User: My target is a bacterial SnoaL-like domain-containing protein, and my binder is a nanobody. Where do they meet?

Target sequence: MRPLIDRYIDAYNRIDVDAMLLTLHPAIVFENHAGGQRTLRTEGLLDFDRLARSTQPLFSARRQVITAYREQGDTAWAEIQFDGIFAIDLPNGIRAGQRIAMPGRSEYRVFDGLLVYIADHSA

Starting nanobody: QLQLVESGGGLVQAGGSMRLSCAASGSTFDILAGWHRQAPGKQRELVAAILLRLIQYDDSVKGRFTISRDNTKNTVYLQMNSLKVEDTAVYYCARSLIGEYTPAYWGQGTQVTVSS

The two are predicted to dock like this:
Amino acid sequence: MRPLIDRYIDAYNRIDVDAMLLTLHPAIVFENHAGGQRTLRTEGLLDFDRLARSTQPLFSARRQVITAYREQGDTAWAEIQFDGIFAIDLPNGIRAGQRIAMPGRSEYRVFDGLLVYIADHSA
Amino acid sequence: QLQLVESGGGLVQAGGSMRLSCAASGSTFDILAGWHRQAPGKQRELVAAILLRLIQYDDSVKGRFTISRDNTKNTVYLQMNSLKVEDTAVYYCARSLIGEYTPAYWGQGTQVTVSS
Repeated sequence: MRPLIDRYIDAYNRIDVDAMLLTLHPAIVFENHAGGQRTLRTEGLLDFDRLARSTQPLFSARRQVITAYREQGDTAWAEIQFDGIFAIDLPNGIRAGQRIAMPGRSEYRVFDGLLVYIADHSA
Repeated sequence: QLQLVESGGGLVQAGGSMRLSCAASGSTFDILAGWHRQAPGKQRELVAAILLRLIQYDDSVKGRFTISRDNTKNTVYLQMNSLKVEDTAVYYCARSLIGEYTPAYWGQGTQVTVSS
């Protein structure tokens, strides 16, 4: 399952939504968690696609790097270092060119050779 | 058109707690959700925001206020604890939809009054 996750992350880092979608099961569930709460959830390829494309213009560059990895059965856990450069100004005070770097962790589940669950966690 | 309905405001004693809610009517998929406030004679200021992995708070409310969201109810919350008189303001919910980079929609505002 690591090669599949690496393809997803490589596509994510290129900001290539079509390539990300090719790694996903039609029943994909994606979640973001921050501060111990779920801040976002999508179900299915259509909603994932809409989310991924809506976030394309937020960053001029983004990168996830796996810093630790384990898997058991159909589930994998990765520690992630995230780095990004914002492309636009936002109402919360973020400015174009502003950098963000944060550690996180991700949970993945595979079904039928495709990612069926992705949960990203940050502090 | 997206409609935002804030609720939960009112009068509370200093040291008390209050929870604000911001429900969106219709189907929405917003990336940036937040709470702003405007005290009499002051400019509107950011209180808290959620942007994907990032949660932000104004320094004056850190540790006392918690922003959260329930996507199944399309609702954003602000839990306010240990309230102070200086928290008195009109609180506004703001939400940005997919493909929009500034808040496209604002609530009408809900008054929070903290008495000593």

Model: The site spans the target's strands around Thr39 and Asp120, a helix carrying Arg50 and Ser54, and a loop including Pro91 and Asn92. All structures and binding effects here are computed, not measured. Numbering is sequential along each chain, without an antibody scheme.

User: Call the best design so far the reference. Binder Phe29, in CDR1, rests against target Thr42 and Arg50. What affinity change is expected for p.Phe29Lys?

Model: A large predicted decrease. The mutant has no reliable pose, but lysine plausibly sacrifices ring packing and brings a like charge near target Arg50.

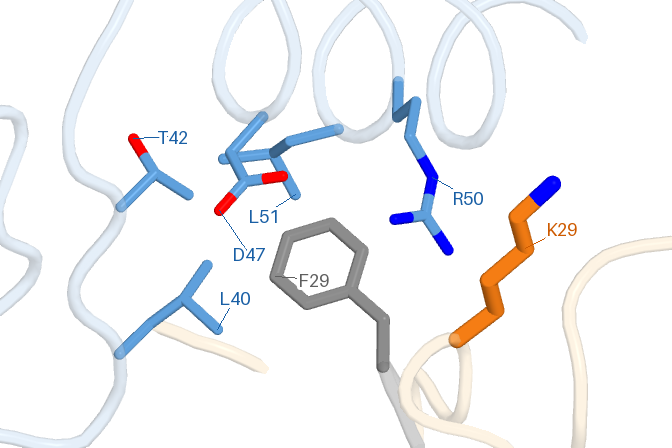
The p.Phe29Lys mutant overlaid on the reference pose, with the old side chain gray, the new orange, and target residues including Thr42 and Arg50 blue. Only one of the repeated predictions is pictured each time, with dashes for its possible hydrogen bonds; the text goes by what most predictions agree on, which may be fewer bonds.

User: Binder Gly99, in CDR3, grazes target Ser54. What's p.Gly99Glu likely to do to binding?

Model: Likely nothing, so the reference stays. Glutamate finds no lasting partner, which may explain the tie, although binder Arg53 gains contact with target Asn32.

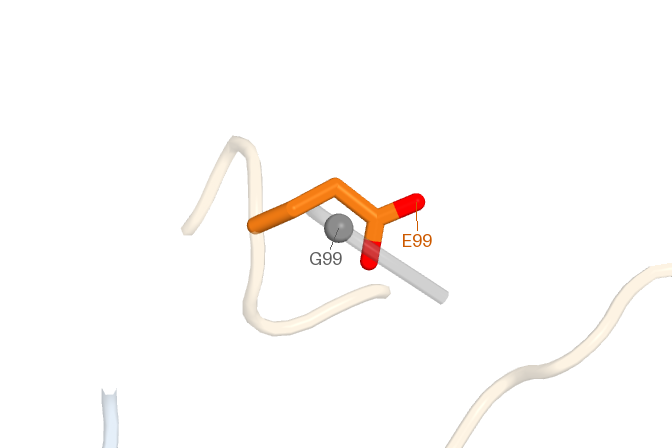
The p.Gly99Glu edit, with no target residue near enough to draw.

User: Binder Leu52, in CDR2, touches target Thr55, and its backbone hydrogen-bonds to target Thr39. Evaluate p.Leu52Val against the reference.

Model: It probably underperforms. Its placement is uncertain; valine, shorter and branched near the backbone, may not reach the target's helix.

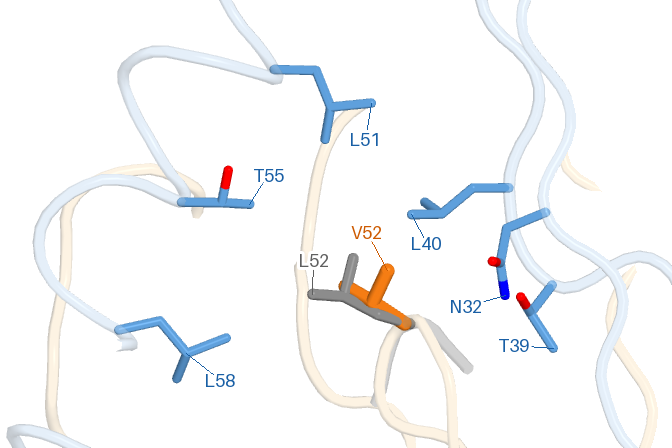
The p.Leu52Val edit beside target Thr39, Leu40 and Thr55.

User: Binder Arg53, in CDR2, forms a salt bridge with target Asp120, lies against target Met102 and makes a backbone hydrogen bond to target Ser122. Does binding get worse or better with p.Arg53His?

Model: Far worse, most likely. No dependable pose emerges. Histidine is shorter and mostly neutral, so it presumably cannot sustain the salt bridge.

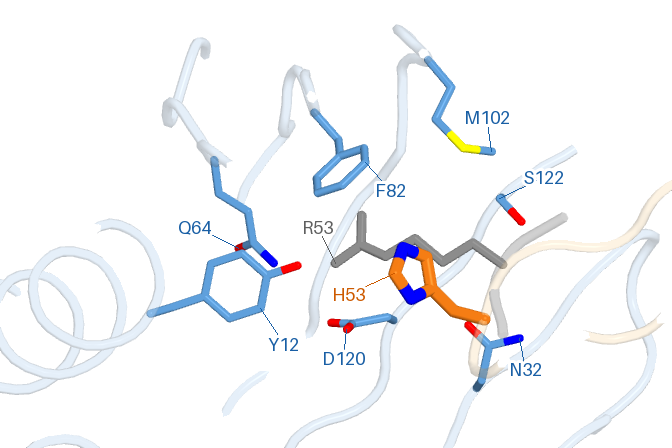
The p.Arg53His edit among target Met102, Asp120 and Ser122.

User: Binder Gln56, in CDR2, hydrogen-bonds to target Asn92. What happens with p.Gln56His?

Model: Binding probably deteriorates sharply. The new contacts are unresolved, but a rigid ring may be unable to place its polar atoms where glutamine's amide sits.

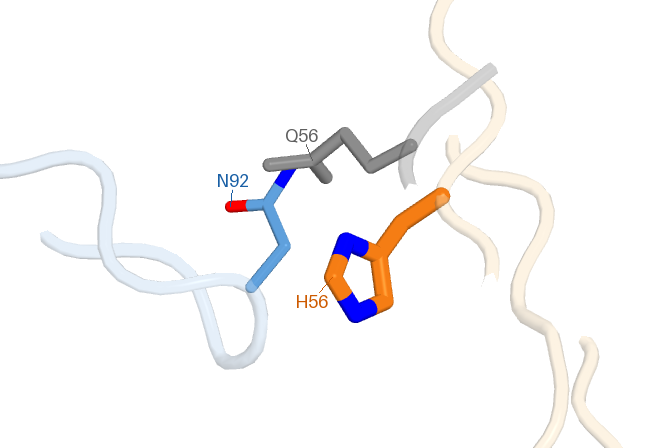
The p.Gln56His edit next to target Asn92.

User: Back to binder Leu52, which contacts target Thr39 and Thr55. What is the expected affinity change for p.Leu52Met?

Model: None to speak of is predicted, so leucine stays. Methionine nestles against target Leu40, Leu51 and Thr55, and its backbone bond switches to target Asn32. It seems to supply the nonpolar reach that valine lacks.

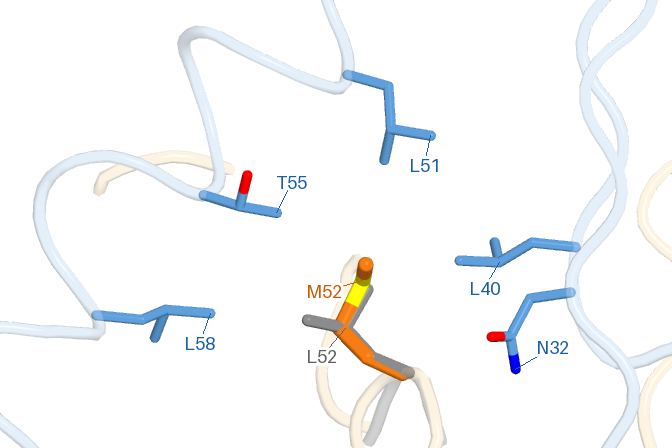
The p.Leu52Met edit with target Asn32, Leu40, Leu51 and Thr55.

User: Binder Leu51, in CDR2, sits against target Phe86 and Leu90. What's p.Leu51Trp likely to do to binding?

Model: Likely diminish it greatly. The mutant cannot be placed with confidence. Tryptophan is hydrophobic too, so excess bulk is the plausible problem.

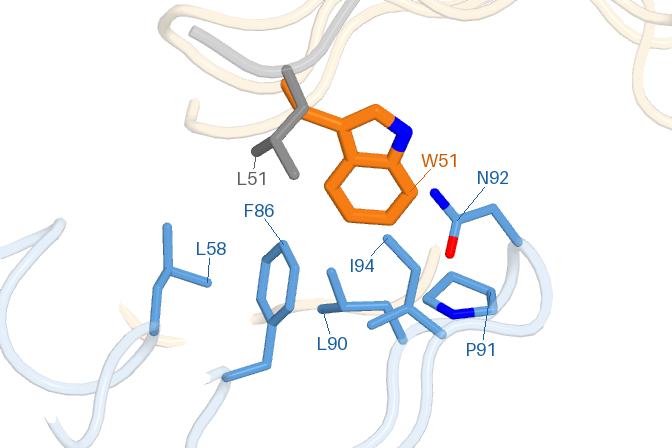
The p.Leu51Trp edit near target Phe86 and Leu90.

User: Binder Leu32, in CDR1, leans on target Pro91 and Asn92. How does p.Leu32His compare with the reference?

Model: It probably falls short. With no trustworthy pose, I can only infer that a polar ring fits this loop less well than leucine does.

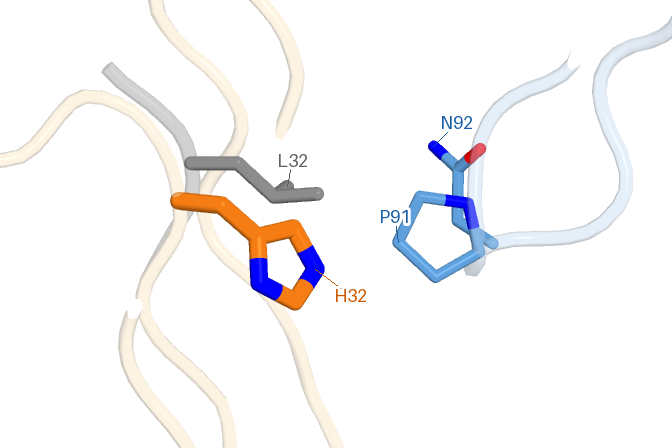
The p.Leu32His edit beside target Pro91 and Asn92.

User: Take binder Gln56 again, with its hydrogen bond to target Asn92. Is binding worse or better with p.Gln56Glu?

Model: Much worse, most likely, and the pose is unsettled. Glutamate keeps the shape but adds charge and loses the amide's hydrogen-bond donor. Together with histidine, this suggests the neutral amide matters.

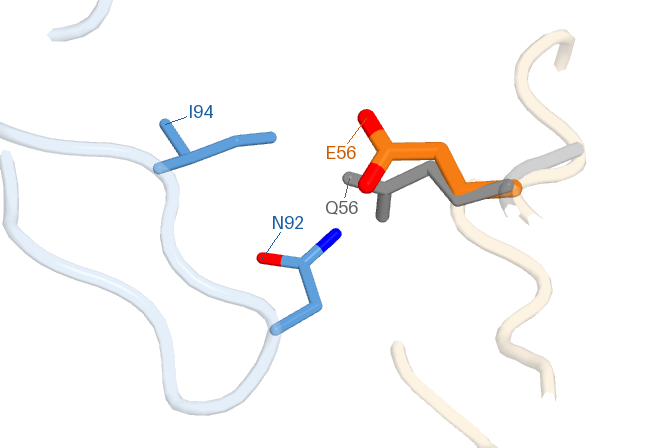
The p.Gln56Glu edit near target Asn92 and Ile94.

User: Binder Arg53 engages target Met102, Asp120 and Ser122. What happens when the binder carries p.Arg53Leu?

Model: Binding probably deteriorates. Leucine keeps the backbone bond to target Ser122 and touches target Asn32, but the salt bridge disappears, as does binder Ile67's backbone bond to target Gln37. Nonpolar contact apparently cannot replace the charge pair.

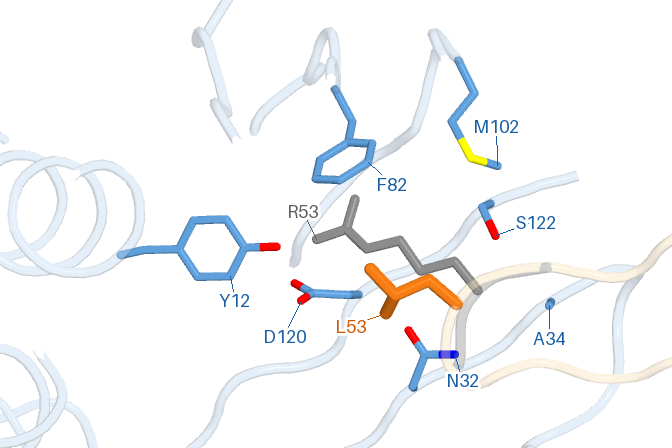
The p.Arg53Leu edit among target Asn32, Asp120 and Ser122.

User: For that same arginine, paired with target Asp120, what affinity change is expected from p.Arg53Gly?

Model: A predicted decrease. Glycine retains only the backbone bond to target Ser122, while binder Leu52 and Ile67 lose theirs to target Thr39 and Gln37. The missing salt bridge is again a likely cause, though the contacts don't explain why histidine fares worse still.

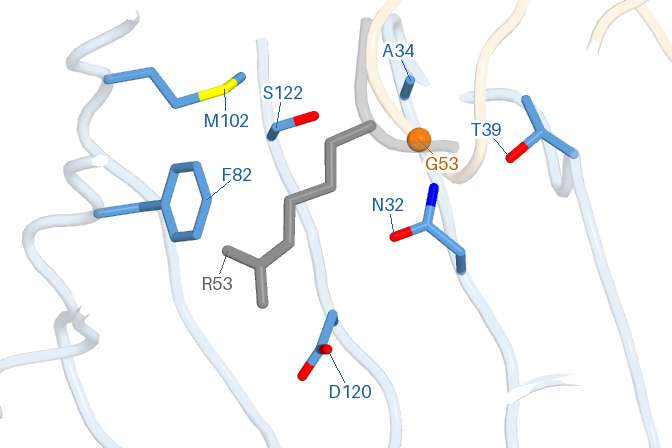
The p.Arg53Gly edit with target Thr39, Asp120 and Ser122.

User: Binder Pro103, in CDR3, has no persistent target contact. What's p.Pro103Val likely to do to binding?

Model: Likely enhance it, and this mutant becomes the reference. Valine only brushes target Pro91, but binder Tyr101 leaves target Pro57 to pack against and hydrogen-bond with target Ser54. The benefit may be indirect: removing proline's backbone constraint could let CDR3 settle differently.

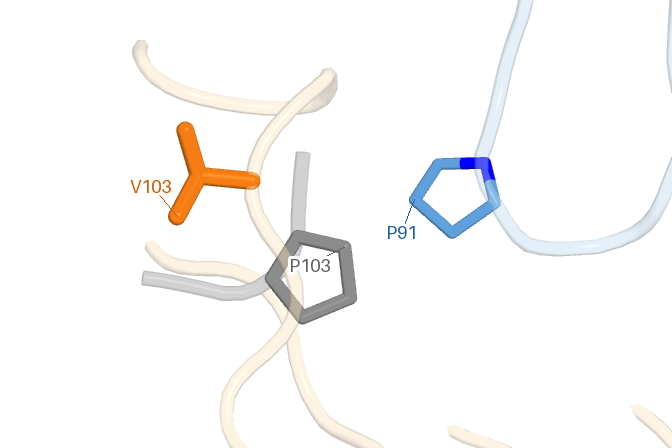
The p.Pro103Val edit near target Pro91.

User: Binder Ile98, in CDR3, contacts target Ser54. Evaluate p.Ile98Leu against the new reference.

Model: It probably underperforms by a wide margin, with no well-defined pose. These residues are isomers, so the fit against the target's helix may depend on where the side chain branches.

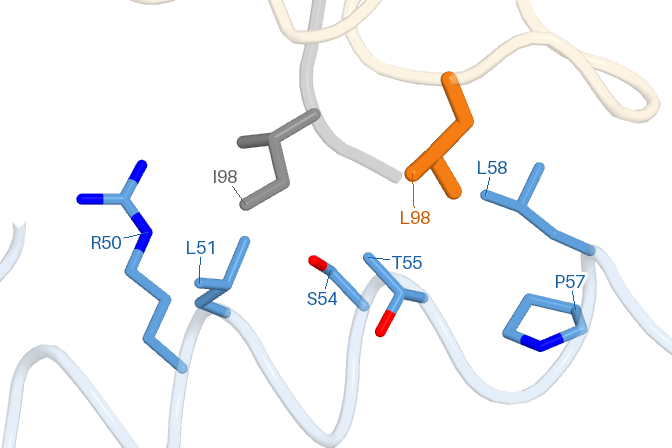
The p.Ile98Leu mutant overlaid on the reference pose, beside target Arg50, Leu51 and Ser54.

User: In this reference, binder Arg53 lies against target Met102, Asp120 and Ser122, keeping its salt bridge and backbone bond. Is binding worse or better with p.Arg53Gly here?

Model: Worse, most likely. The nanobody adopts a different pose, where glycine makes no stable target contact. That suggests arginine helps anchor the binder's orientation.

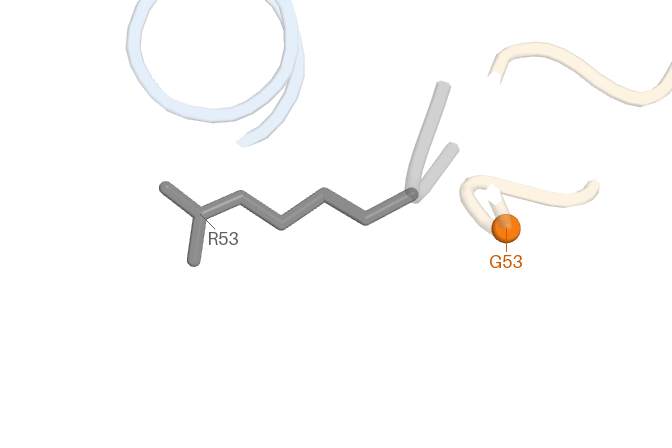
The p.Arg53Gly edit, with the reference binder overlaid on the mutant's pose and no target residue near enough to draw.

User: Binder Leu54, in CDR2, touches target Ile100. What happens to binding with p.Leu54Phe?

Model: It probably improves, and the edit joins p.Pro103Val in the reference. The ring reaches target Phe59, Phe82, Ile100 and Met102, while binder Arg53 trades contact with target Met102 for a backbone bond to target Asn32. Phenylalanine appears to fill a hydrophobic pocket that leucine only partly occupies.

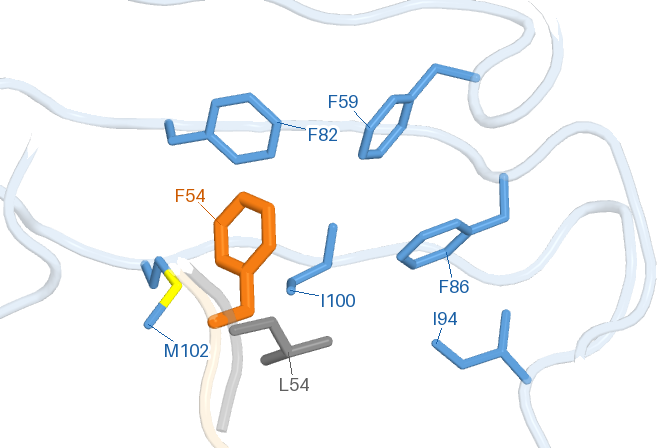
The p.Leu54Phe edit among target Phe59, Phe82, Ile100 and Met102.

User: Binder Gly99 still just skims target Ser54. What is the expected affinity change for p.Gly99Asp?

Model: A predicted increase, so this edit is carried forward. Aspartate forms a salt bridge with target Arg50, the likely source of the gain. Elsewhere, binder Leu51 gains contact with target Leu90, while binder Phe29 and Ile67 lose links to target Leu51 and Gln37. Glutamate's tie suggests charge alone is insufficient, but it comes from an earlier reference, so either side-chain length or the surrounding loop could explain the difference.

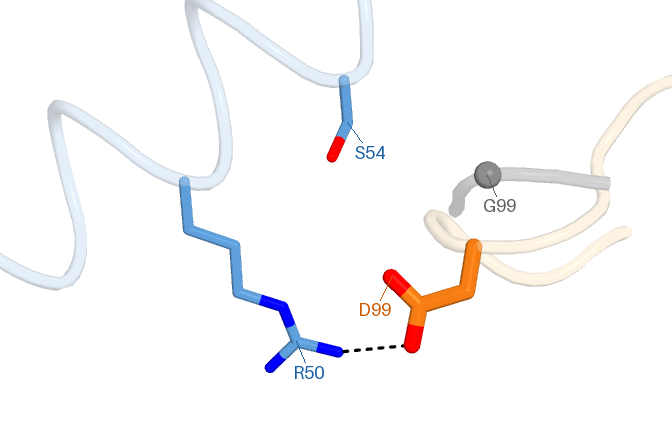
The p.Gly99Asp edit beside target Arg50 and Ser54.

User: Binder Leu32 still meets target Pro91 and Asn92. What's p.Leu32Val likely to do to binding?

Model: Likely diminish it. Valine keeps target Asn92 but loses target Pro91. Given the histidine result, this position seems to need both length and nonpolar character.

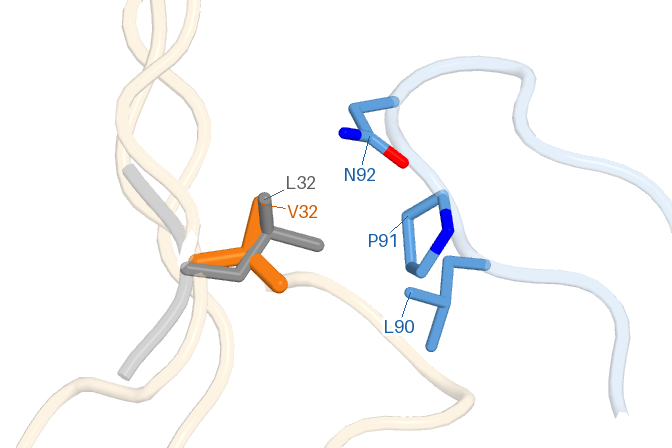
The p.Leu32Val edit with target Leu90, Pro91 and Asn92.

User: Binder Ile50, in CDR2, rests on target Thr39. Evaluate p.Ile50Thr against the reference.

Model: It probably matches the reference, which keeps isoleucine. Threonine touches target Ala34 and Thr39. Binder Arg53 gains a hydrogen bond to target Gln64, while framework bonds along the target's strand rearrange. These gains and losses may cancel.

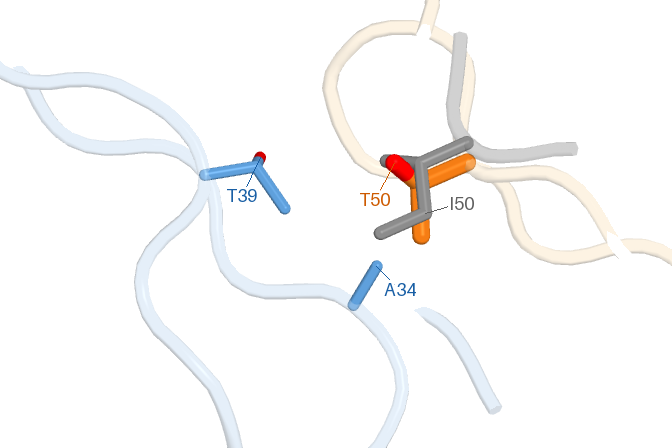
The p.Ile50Thr edit next to target Ala34 and Thr39.

User: Which design ranks best overall?

Model: The one carrying p.Leu54Phe, p.Gly99Asp and p.Pro103Val. It is predicted to bind far better than the start, and its interface is modelled with confidence.

Final sequence: QLQLVESGGGLVQAGGSMRLSCAASGSTFDILAGWHRQAPGKQRELVAAILLRFIQYDDSVKGRFTISRDNTKNTVYLQMNSLKVEDTAVYYCARSLIDEYTVAYWGQGTQVTVSS

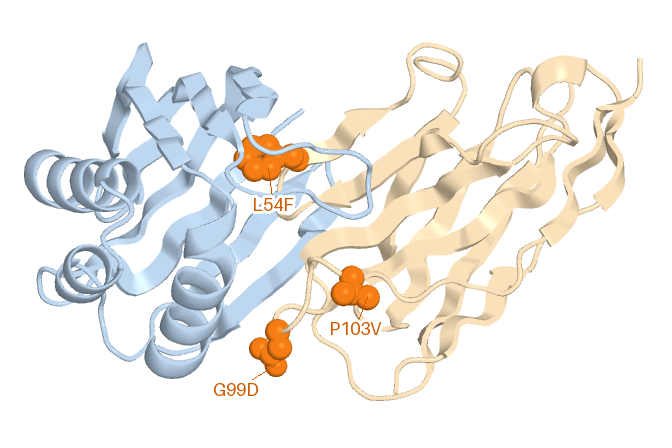
The whole final complex, with the target pale blue, the binder pale orange, and binder Phe54, Asp99 and Val103 as orange spheres.

User: What does this target want from a binder?

Model: The predictions favor an interface centered on CDR2. Binder Arg53 pairs with target Asp120, aromatic Phe54 occupies the hydrophobic pocket, and binder positions 51 and 52 take leucine, with methionine tolerated at 52. Binder position 50 accepts isoleucine or threonine, while framework Arg69 and Asn71 hydrogen-bond along the target's strand.

In the binder's other loops, they favor Phe29, Leu32 and Ile98 for nonpolar packing, Asp99 opposite target Arg50, and valine over proline at 103. They also favor keeping binder Gln56, although its hydrogen bond is not among the final contacts.

They disfavor replacing binder Arg53, putting lysine at 29 or bulky tryptophan at 51, shortening 32 or 52 to valine, introducing histidine at 32 or 56 or glutamate at 56, and even moving the side-chain branch at 98.